# Nanobody substitutions against a bacterial HPt domain-containing protein

The target is an HPt domain-containing protein from bacteria.

Target sequence: MRPSEYRQIIRDHLKSAYLLSDEKIDALLPGFLETLRSHLEDLEHVLNGSDMKAMNRRAGHTIKGALLNLGLKDLAAIALAIEKSCLDRKGRAEHAILVGKLKAEIEKII

Starting nanobody, numbered sequentially along the chain: EVQLLESGGGEVQPGGSLRLSCAASGSDIGFYLMSWYRQAPGKQREWVSTIIVLGIKKYAESVKGRFTISRDNAKNTLYLQMSSLRAEDTAVYYCARDSGFFEPGGDDADYWGQGTLVTVKP

Predicted structure:
């Protein structure tokens, strides 16, 4: 999906679900996108963490909630799959693939 | 690392007032849905109040008109002003950060404080 299409999805969602004006969206969107960047960074550090299971549950849940609140349902579905990953040896490889996929899409937005 | 630290609990007589604080670190709470919950001895945790981005405030029916949630973004601190306290308000009060901005992002909050005890004497 193109970067401009993601931004328009977010704007349309914020207008329809929360009745925000274009001016209010312009004021808030940079902060929401920076928050999304921070959540992605947290998610990227899960496999290097001392408590991968707890970190993944928190980071996965957090980025999923932010994506849903921005109207990015397809990306939130990827975040749900990440959150539900078993973090054994096989599950860590699958986790890394899913995080890489989500990162590539989110980077088009921010 | 995000940390939430509640304070301001204590003992109070019925009809009294307390102000709870939740100092946050590791995250700017101004971009998140923030909530207060409470848990009385032997009971399940219950929702008390929520403030969302844009400053819209919501309250459980049992506290409406008596409690006021607020936030100071410059101090990164959430507050709960409690007045007209009753024995039924006795509980450990918890601050919580949600993943959503305008509505809950899921069925649980991301981060919880350790709680502060409020005791309203019979």
């Amino acid at each position: 999906m193109r970067p401009s299409e993601y931004r328009q999805i977010i704007r349309d969602h914020l207008k329809s679900a929360y009745l925000l004006s274009d001016e209010k969206i312009d004021a808030l969107l940079p902060g929401f996108l920076e928050t999304l960047r921070s959540h992605l960074e947290d998610l990227e550090h899960v496999l290097n963490g001392s408590d991968m299971k707890a970190m993944n549950r928190r980071a996965g849940h957090t980025i999923k909630g932010a994506l849903l609140n921005l109207g990015l349902k397809d990306l939130a579905a990827i975040a749900l799959a990440i959150e539900k990953s078993c973090l054994d040896r096989k599950g860590r490889a699958e986790h890394a693939i899913l995080v890489g996929k989500l990162k590539a899409e989110i980077e088009k937005i921010i | 690392e995000v940390q939430l630290l509640e304070s301001g609990g204590g003992e109070v007589q019925p009809g009294g007032s307390l102000r709870l604080s939740c100092a946050a670190s590791g995250s700017d709470i101004g971009f998140y849905l923030m909530s207060w919950y409470r848990q009385a001895p032997g009971k399940q945790r219950e929702w008390v109040s929520t403030i969302i981005v844009l400053g819209i405030k919501k309250y459980a029916e049992s506290v409406k008109g008596r409690f006021t949630i607020s936030r100071d973004n410059a101090k990164n601190t959430l507050y709960l002003q409690m007045s007209s306290l009753r024995a039924e308000d006795t509980a450990v009060y918890y601050c919580a950060r949600d993943s959503g901005f305008f509505e809950p992002g899921g069925d649980d909050a991301d981060y919880w404080g350790q709680g502060t005890l409020v005791t309203v004497k019979p």

All structures and binding effects here are model predictions, so experiments might show something different.

## The CDR3 loop

What does p.Pro104Phe do in the binder's CDR3?

Prediction: The variant underperforms in silico against the starting design, which remains the baseline. Pro104 only grazes target Asn69, and with phenylalanine the model cannot place the binder reliably. Proline may matter more for restraining the loop than for touching the target.

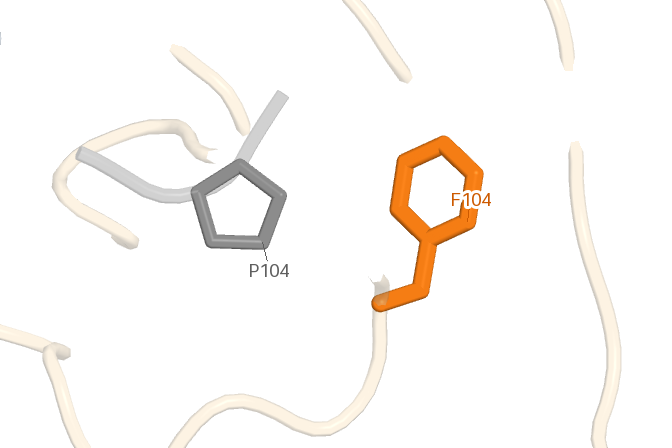
Close-up of p.Pro104Phe laid onto the baseline pose, with the old side chain gray and the new one orange; target residues, blue elsewhere, are too distant to be drawn. Throughout, dashed lines are the polar contacts of just the one model drawn; the text counts only contacts that most of the models share.

How does p.Phe102Ile fare in the same loop?

Prediction: Predicted affinity decreases. Phe102 rests against target Leu14, Tyr18, Leu20 and Phe32 and makes a backbone hydrogen bond to Asn69. The variant has no dependable pose. Isoleucine is also hydrophobic, but probably cannot cover this patch as a broad aromatic ring does.

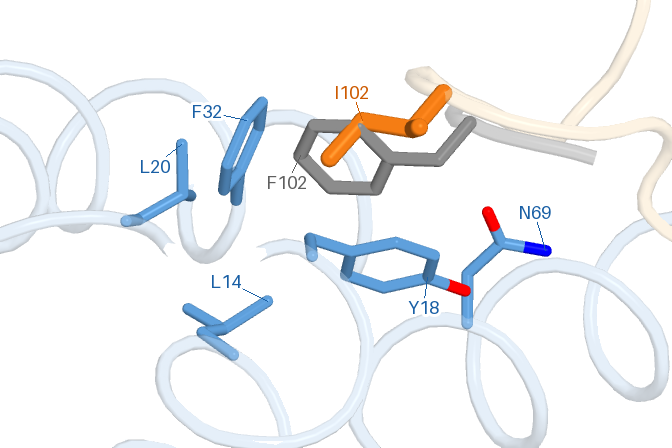
Substitution p.Phe102Ile with target Leu14, Tyr18, Leu20, Phe32 and Asn69.

What follows from p.Ser99Trp, early in CDR3?

Prediction: The substitution is computed to be unfavorable. Ser99 sits against Thr62 and Gly65 on a target helix, where tryptophan may be too bulky. The variant's own contacts are uncertain.

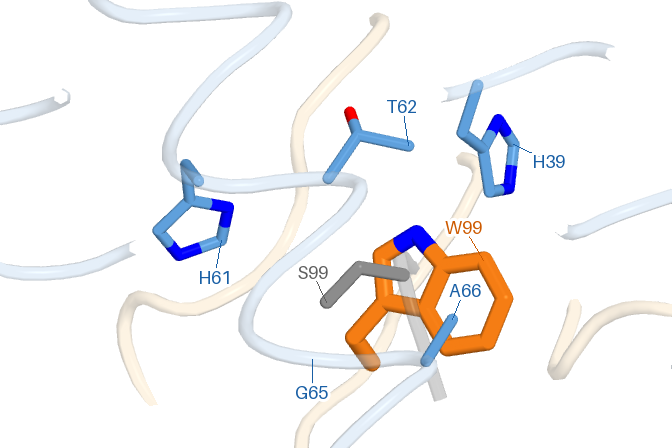
Substitution p.Ser99Trp laid onto the baseline pose, with target His39, His61, Thr62, Gly65 and Ala66.

## CDR1 and the flanks of CDR3

What is the effect of p.Phe31Tyr in the binder's CDR1?

Prediction: Predicted affinity increases, and this variant becomes the baseline. Phe31 contacts target Gly31, whereas Tyr31 reaches both Gly31 and Phe32. Tyrosine keeps the ring and adds a hydroxyl, which may let it cover more of the helix surface left open by glycine.

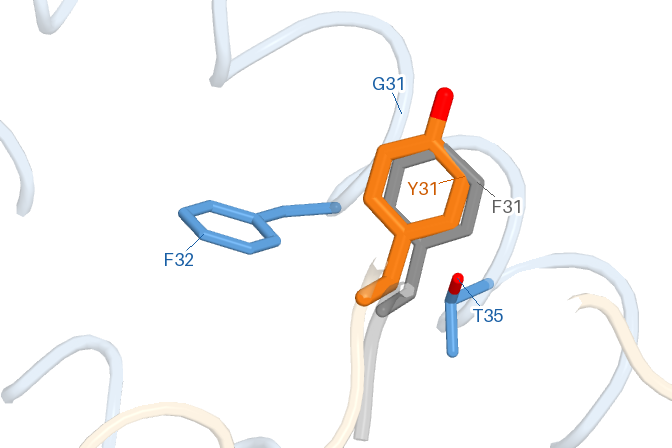
Substitution p.Phe31Tyr with target Gly31, Phe32 and Thr35.

How does the design respond to p.Asp110Gly, late in CDR3?

Prediction: It is predicted to bind much more weakly. Asp110 hydrogen-bonds to target His61 and Thr62 and has a backbone hydrogen bond to Arg58. With glycine, no clear binding arrangement emerges, plausibly because the side-chain bonds disappear and the backbone loosens.

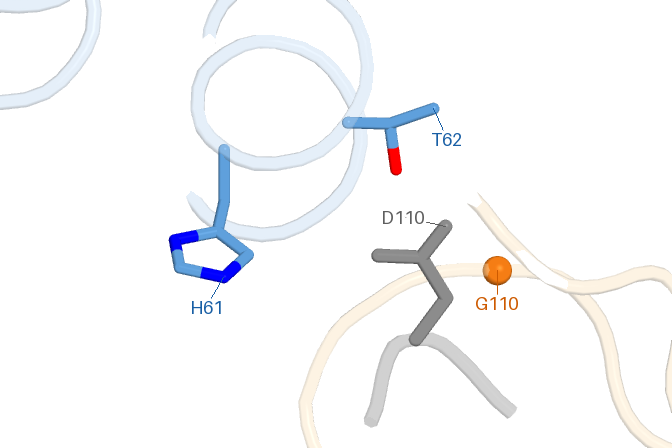
Substitution p.Asp110Gly with target His61 and Thr62.

What about p.Ser99Glu, on the loop's other flank?

Prediction: The predicted effect is strongly negative. In this baseline, Ser99 lies against target Thr62, and its backbone hydrogen-bonds to that of Ala66. The variant cannot be positioned with confidence. Together with the tryptophan result, this suggests that such a close approach requires a small residue.

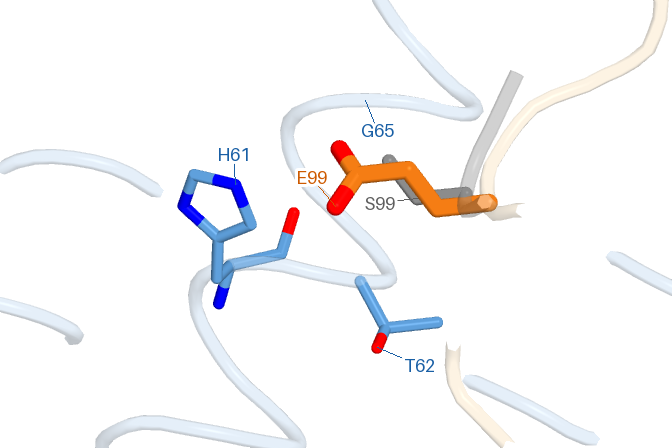
Substitution p.Ser99Glu with target His61, Thr62 and Gly65.

## Along CDR3

What happens when p.Asp108Asn replaces a binder carboxylate with an amide?

Prediction: Predicted affinity decreases sharply. Asp108 only brushes target His61 in the baseline, and the variant's pose is unresolved, so contacts do not explain the drop. Since asparagine is similar in size but neutral, charge may matter.

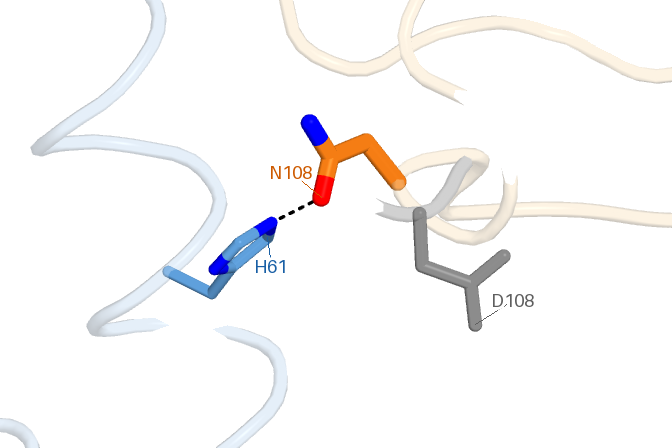
Substitution p.Asp108Asn with target His61.

And how does p.Asp108Phe compare with the baseline?

Prediction: It underperforms by a wide margin in silico. The light touch on target His61 gives way to an uncertain placement. Phenylalanine differs greatly from asparagine, but both remove the negative charge, a possible common cause.

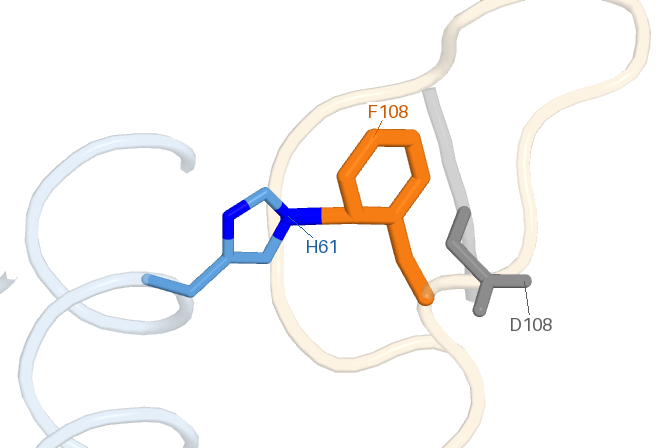
Substitution p.Asp108Phe with target His61.

What does p.Phe101Asn do, earlier in CDR3?

Prediction: It is computed to be highly unfavorable. Phe101 nestles among target Phe32, Thr35, Ala66, Asn69 and Leu70, with a backbone hydrogen bond to Asn69. The variant yields no trustworthy complex. A small polar amide probably cannot fill this largely nonpolar site between helices.

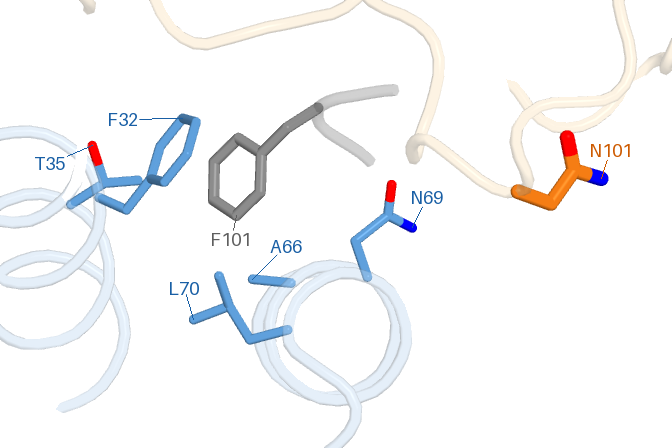
Substitution p.Phe101Asn laid onto the baseline pose, with target Phe32, Thr35, Ala66, Asn69 and Leu70.

What comes of p.Asp108Glu in the binder?

Prediction: Predicted affinity is essentially unchanged, so the baseline keeps Asp108. Where aspartate skims target His61, Glu108 makes a backbone hydrogen bond to it, without evident benefit. Across the variants at this position, negative charge appears more important than exact length.

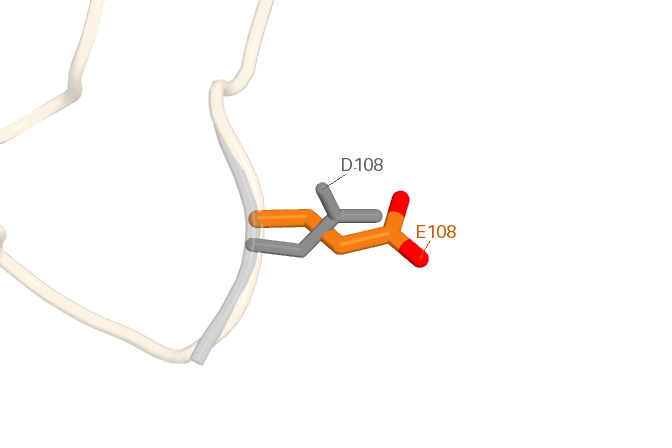
Substitution p.Asp108Glu, with no target residue near enough to be drawn.

How does the neighboring substitution p.Ala109Pro fare?

Prediction: The variant outperforms the baseline in silico and replaces it, carrying Pro109 alongside Tyr31. Neither alanine nor proline keeps up contact with the target here. Proline may instead stiffen the loop between binder Asp108 and Asp110 in a useful shape.

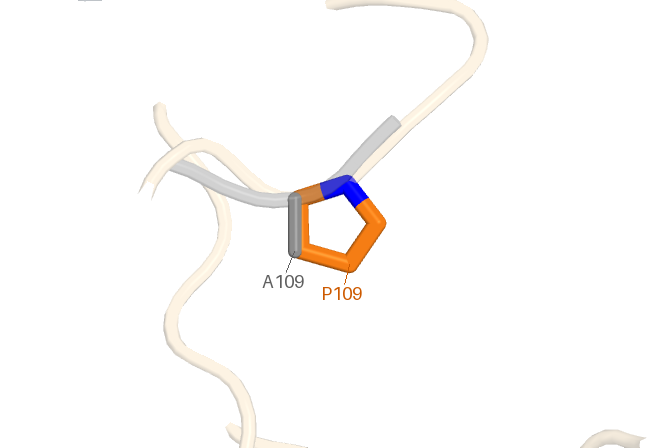
Substitution p.Ala109Pro, with no target residue within drawing distance.

What is the result of p.Gly105Gln, midway along CDR3?

Prediction: The variant is predicted to bind far more weakly. Gly105 makes only glancing contact with target Gly65, Leu68 and Asn69, and glutamine leaves the binder's placement in doubt. A side chain may crowd the helix, or the loop may need backbone angles that favor glycine.

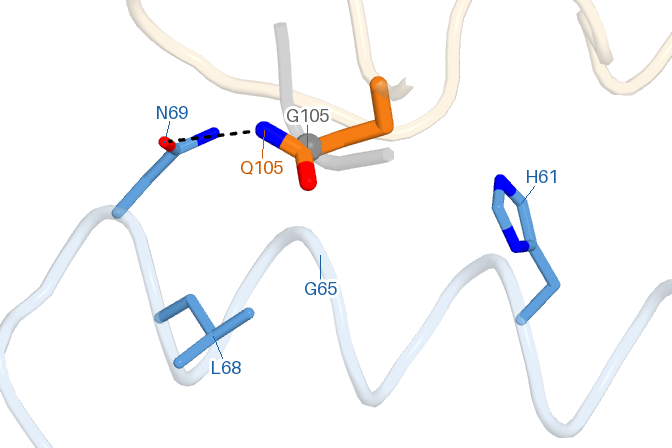
Substitution p.Gly105Gln with target His61, Gly65, Leu68 and Asn69.

How does p.Phe101Pro affect the binder?

Prediction: Predicted affinity decreases greatly. Pro101 touches target Leu68 and Asn69, giving up the ring's contacts with Phe32, Thr35, Ala66 and Leu70. The backbone hydrogen bond to Asn69 also goes, and binder Phe102 loses target Tyr18, Leu20 and Phe32.

Elsewhere, binder Ile52 meets target Tyr18, binder Leu54 meets target Leu20, and binder Ser99 hydrogen-bonds to the backbone of target Thr62. These gains apparently cannot offset disrupting both aromatic anchors.

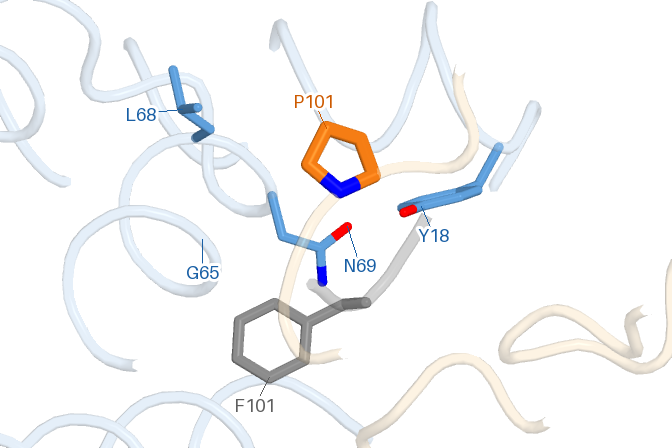
Substitution p.Phe101Pro, with the old binder laid onto the new pose beside target Tyr18, Gly65, Leu68 and Asn69.

## CDR1 and the middle of CDR3

What does p.Gly30Arg do in the binder's CDR1?

Prediction: The predicted effect is positive, and Arg30 joins Tyr31 and Pro109 in the baseline. Neither glycine nor arginine touches the target consistently, so the contacts leave this gain unexplained.

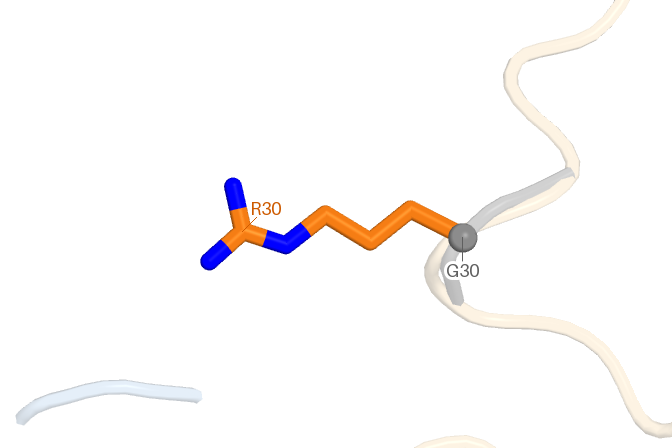
Substitution p.Gly30Arg, with no target residue close enough to appear.

How does p.Pro104Phe behave on this baseline?

Prediction: It is computed to be strongly unfavorable. Binder Pro104 again has only marginal contact with target Asn69, and the variant again lacks a reliable pose. Losses in both backgrounds support a role for proline in shaping CDR3.

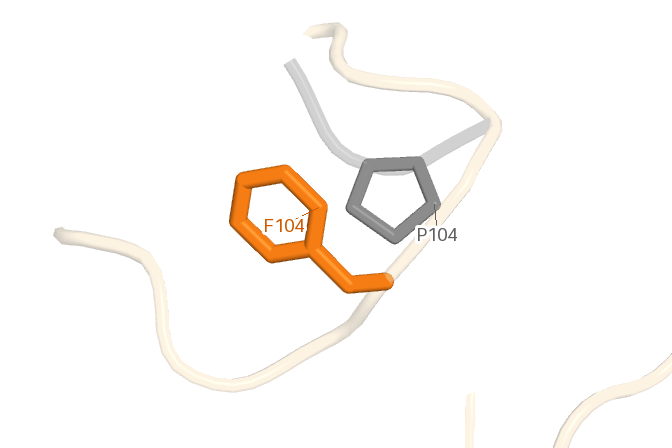
Substitution p.Pro104Phe, with no target residue near enough to be shown.

What happens when p.Phe101Tyr adds a hydroxyl to this CDR3 ring?

Prediction: Predicted affinity decreases steeply. Tyr101 contacts only target Leu68, losing the site formed by Phe32, Thr35, Ala66, Asn69 and Leu70, along with the backbone hydrogen bond. Unlike the surface facing binder position 31, this site may have no room or polar partner for a hydroxyl.

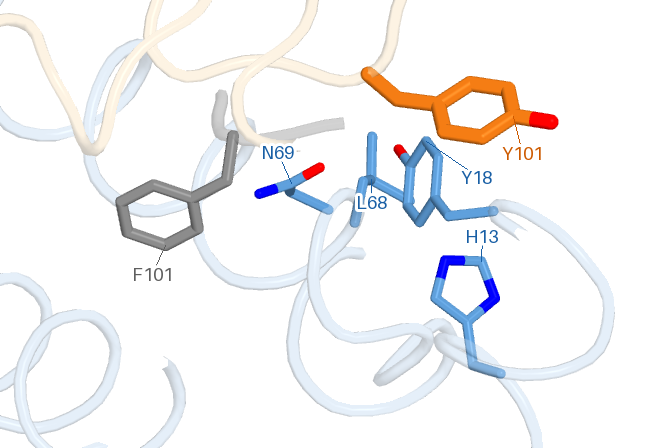
Substitution p.Phe101Tyr, with the old binder laid onto the new pose beside target His13, Tyr18, Leu68 and Asn69.

## What this target wants at the interface

The best design combines p.Gly30Arg, p.Phe31Tyr and p.Ala109Pro. It far outperforms the starting nanobody in silico, and its interface is modelled with moderate confidence.

Final sequence: EVQLLESGGGEVQPGGSLRLSCAASGSDIRYYLMSWYRQAPGKQREWVSTIIVLGIKKYAESVKGRFTISRDNAKNTLYLQMSSLRAEDTAVYYCARDSGFFEPGGDDPDYWGQGTLVTVKP

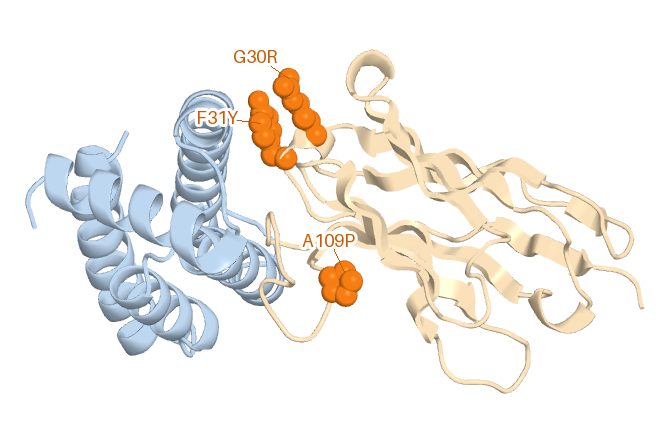
The whole final complex, with the target pale blue, the binder pale orange and side chains that differ from the start as orange spheres.

The predictions favor phenylalanine at binder positions 101 and 102, the first between target helices near Phe32 and Leu70, the second against target Leu14, Tyr18, Leu20 and Phe32. Around this core they favor a small serine at 99, an acidic residue at 108, and Asp110 hydrogen-bonding to target Thr62. Pro104, Gly105 and Pro109 probably support the loop's shape. In CDR1, Tyr31 extends the packing, while Arg30 is favored for unclear reasons.

Binder Tyr32, Val53, Leu54, Glu103 and Tyr111 also contact the target, at His39, Phe32, Leu28, Tyr18 and Arg58 respectively, but alternatives there are untested.

The predictions argue against shrinking either phenylalanine anchor, adding polarity at 101, placing larger side chains at 99, 104 or 105, and removing the carboxylate at 108 or 110.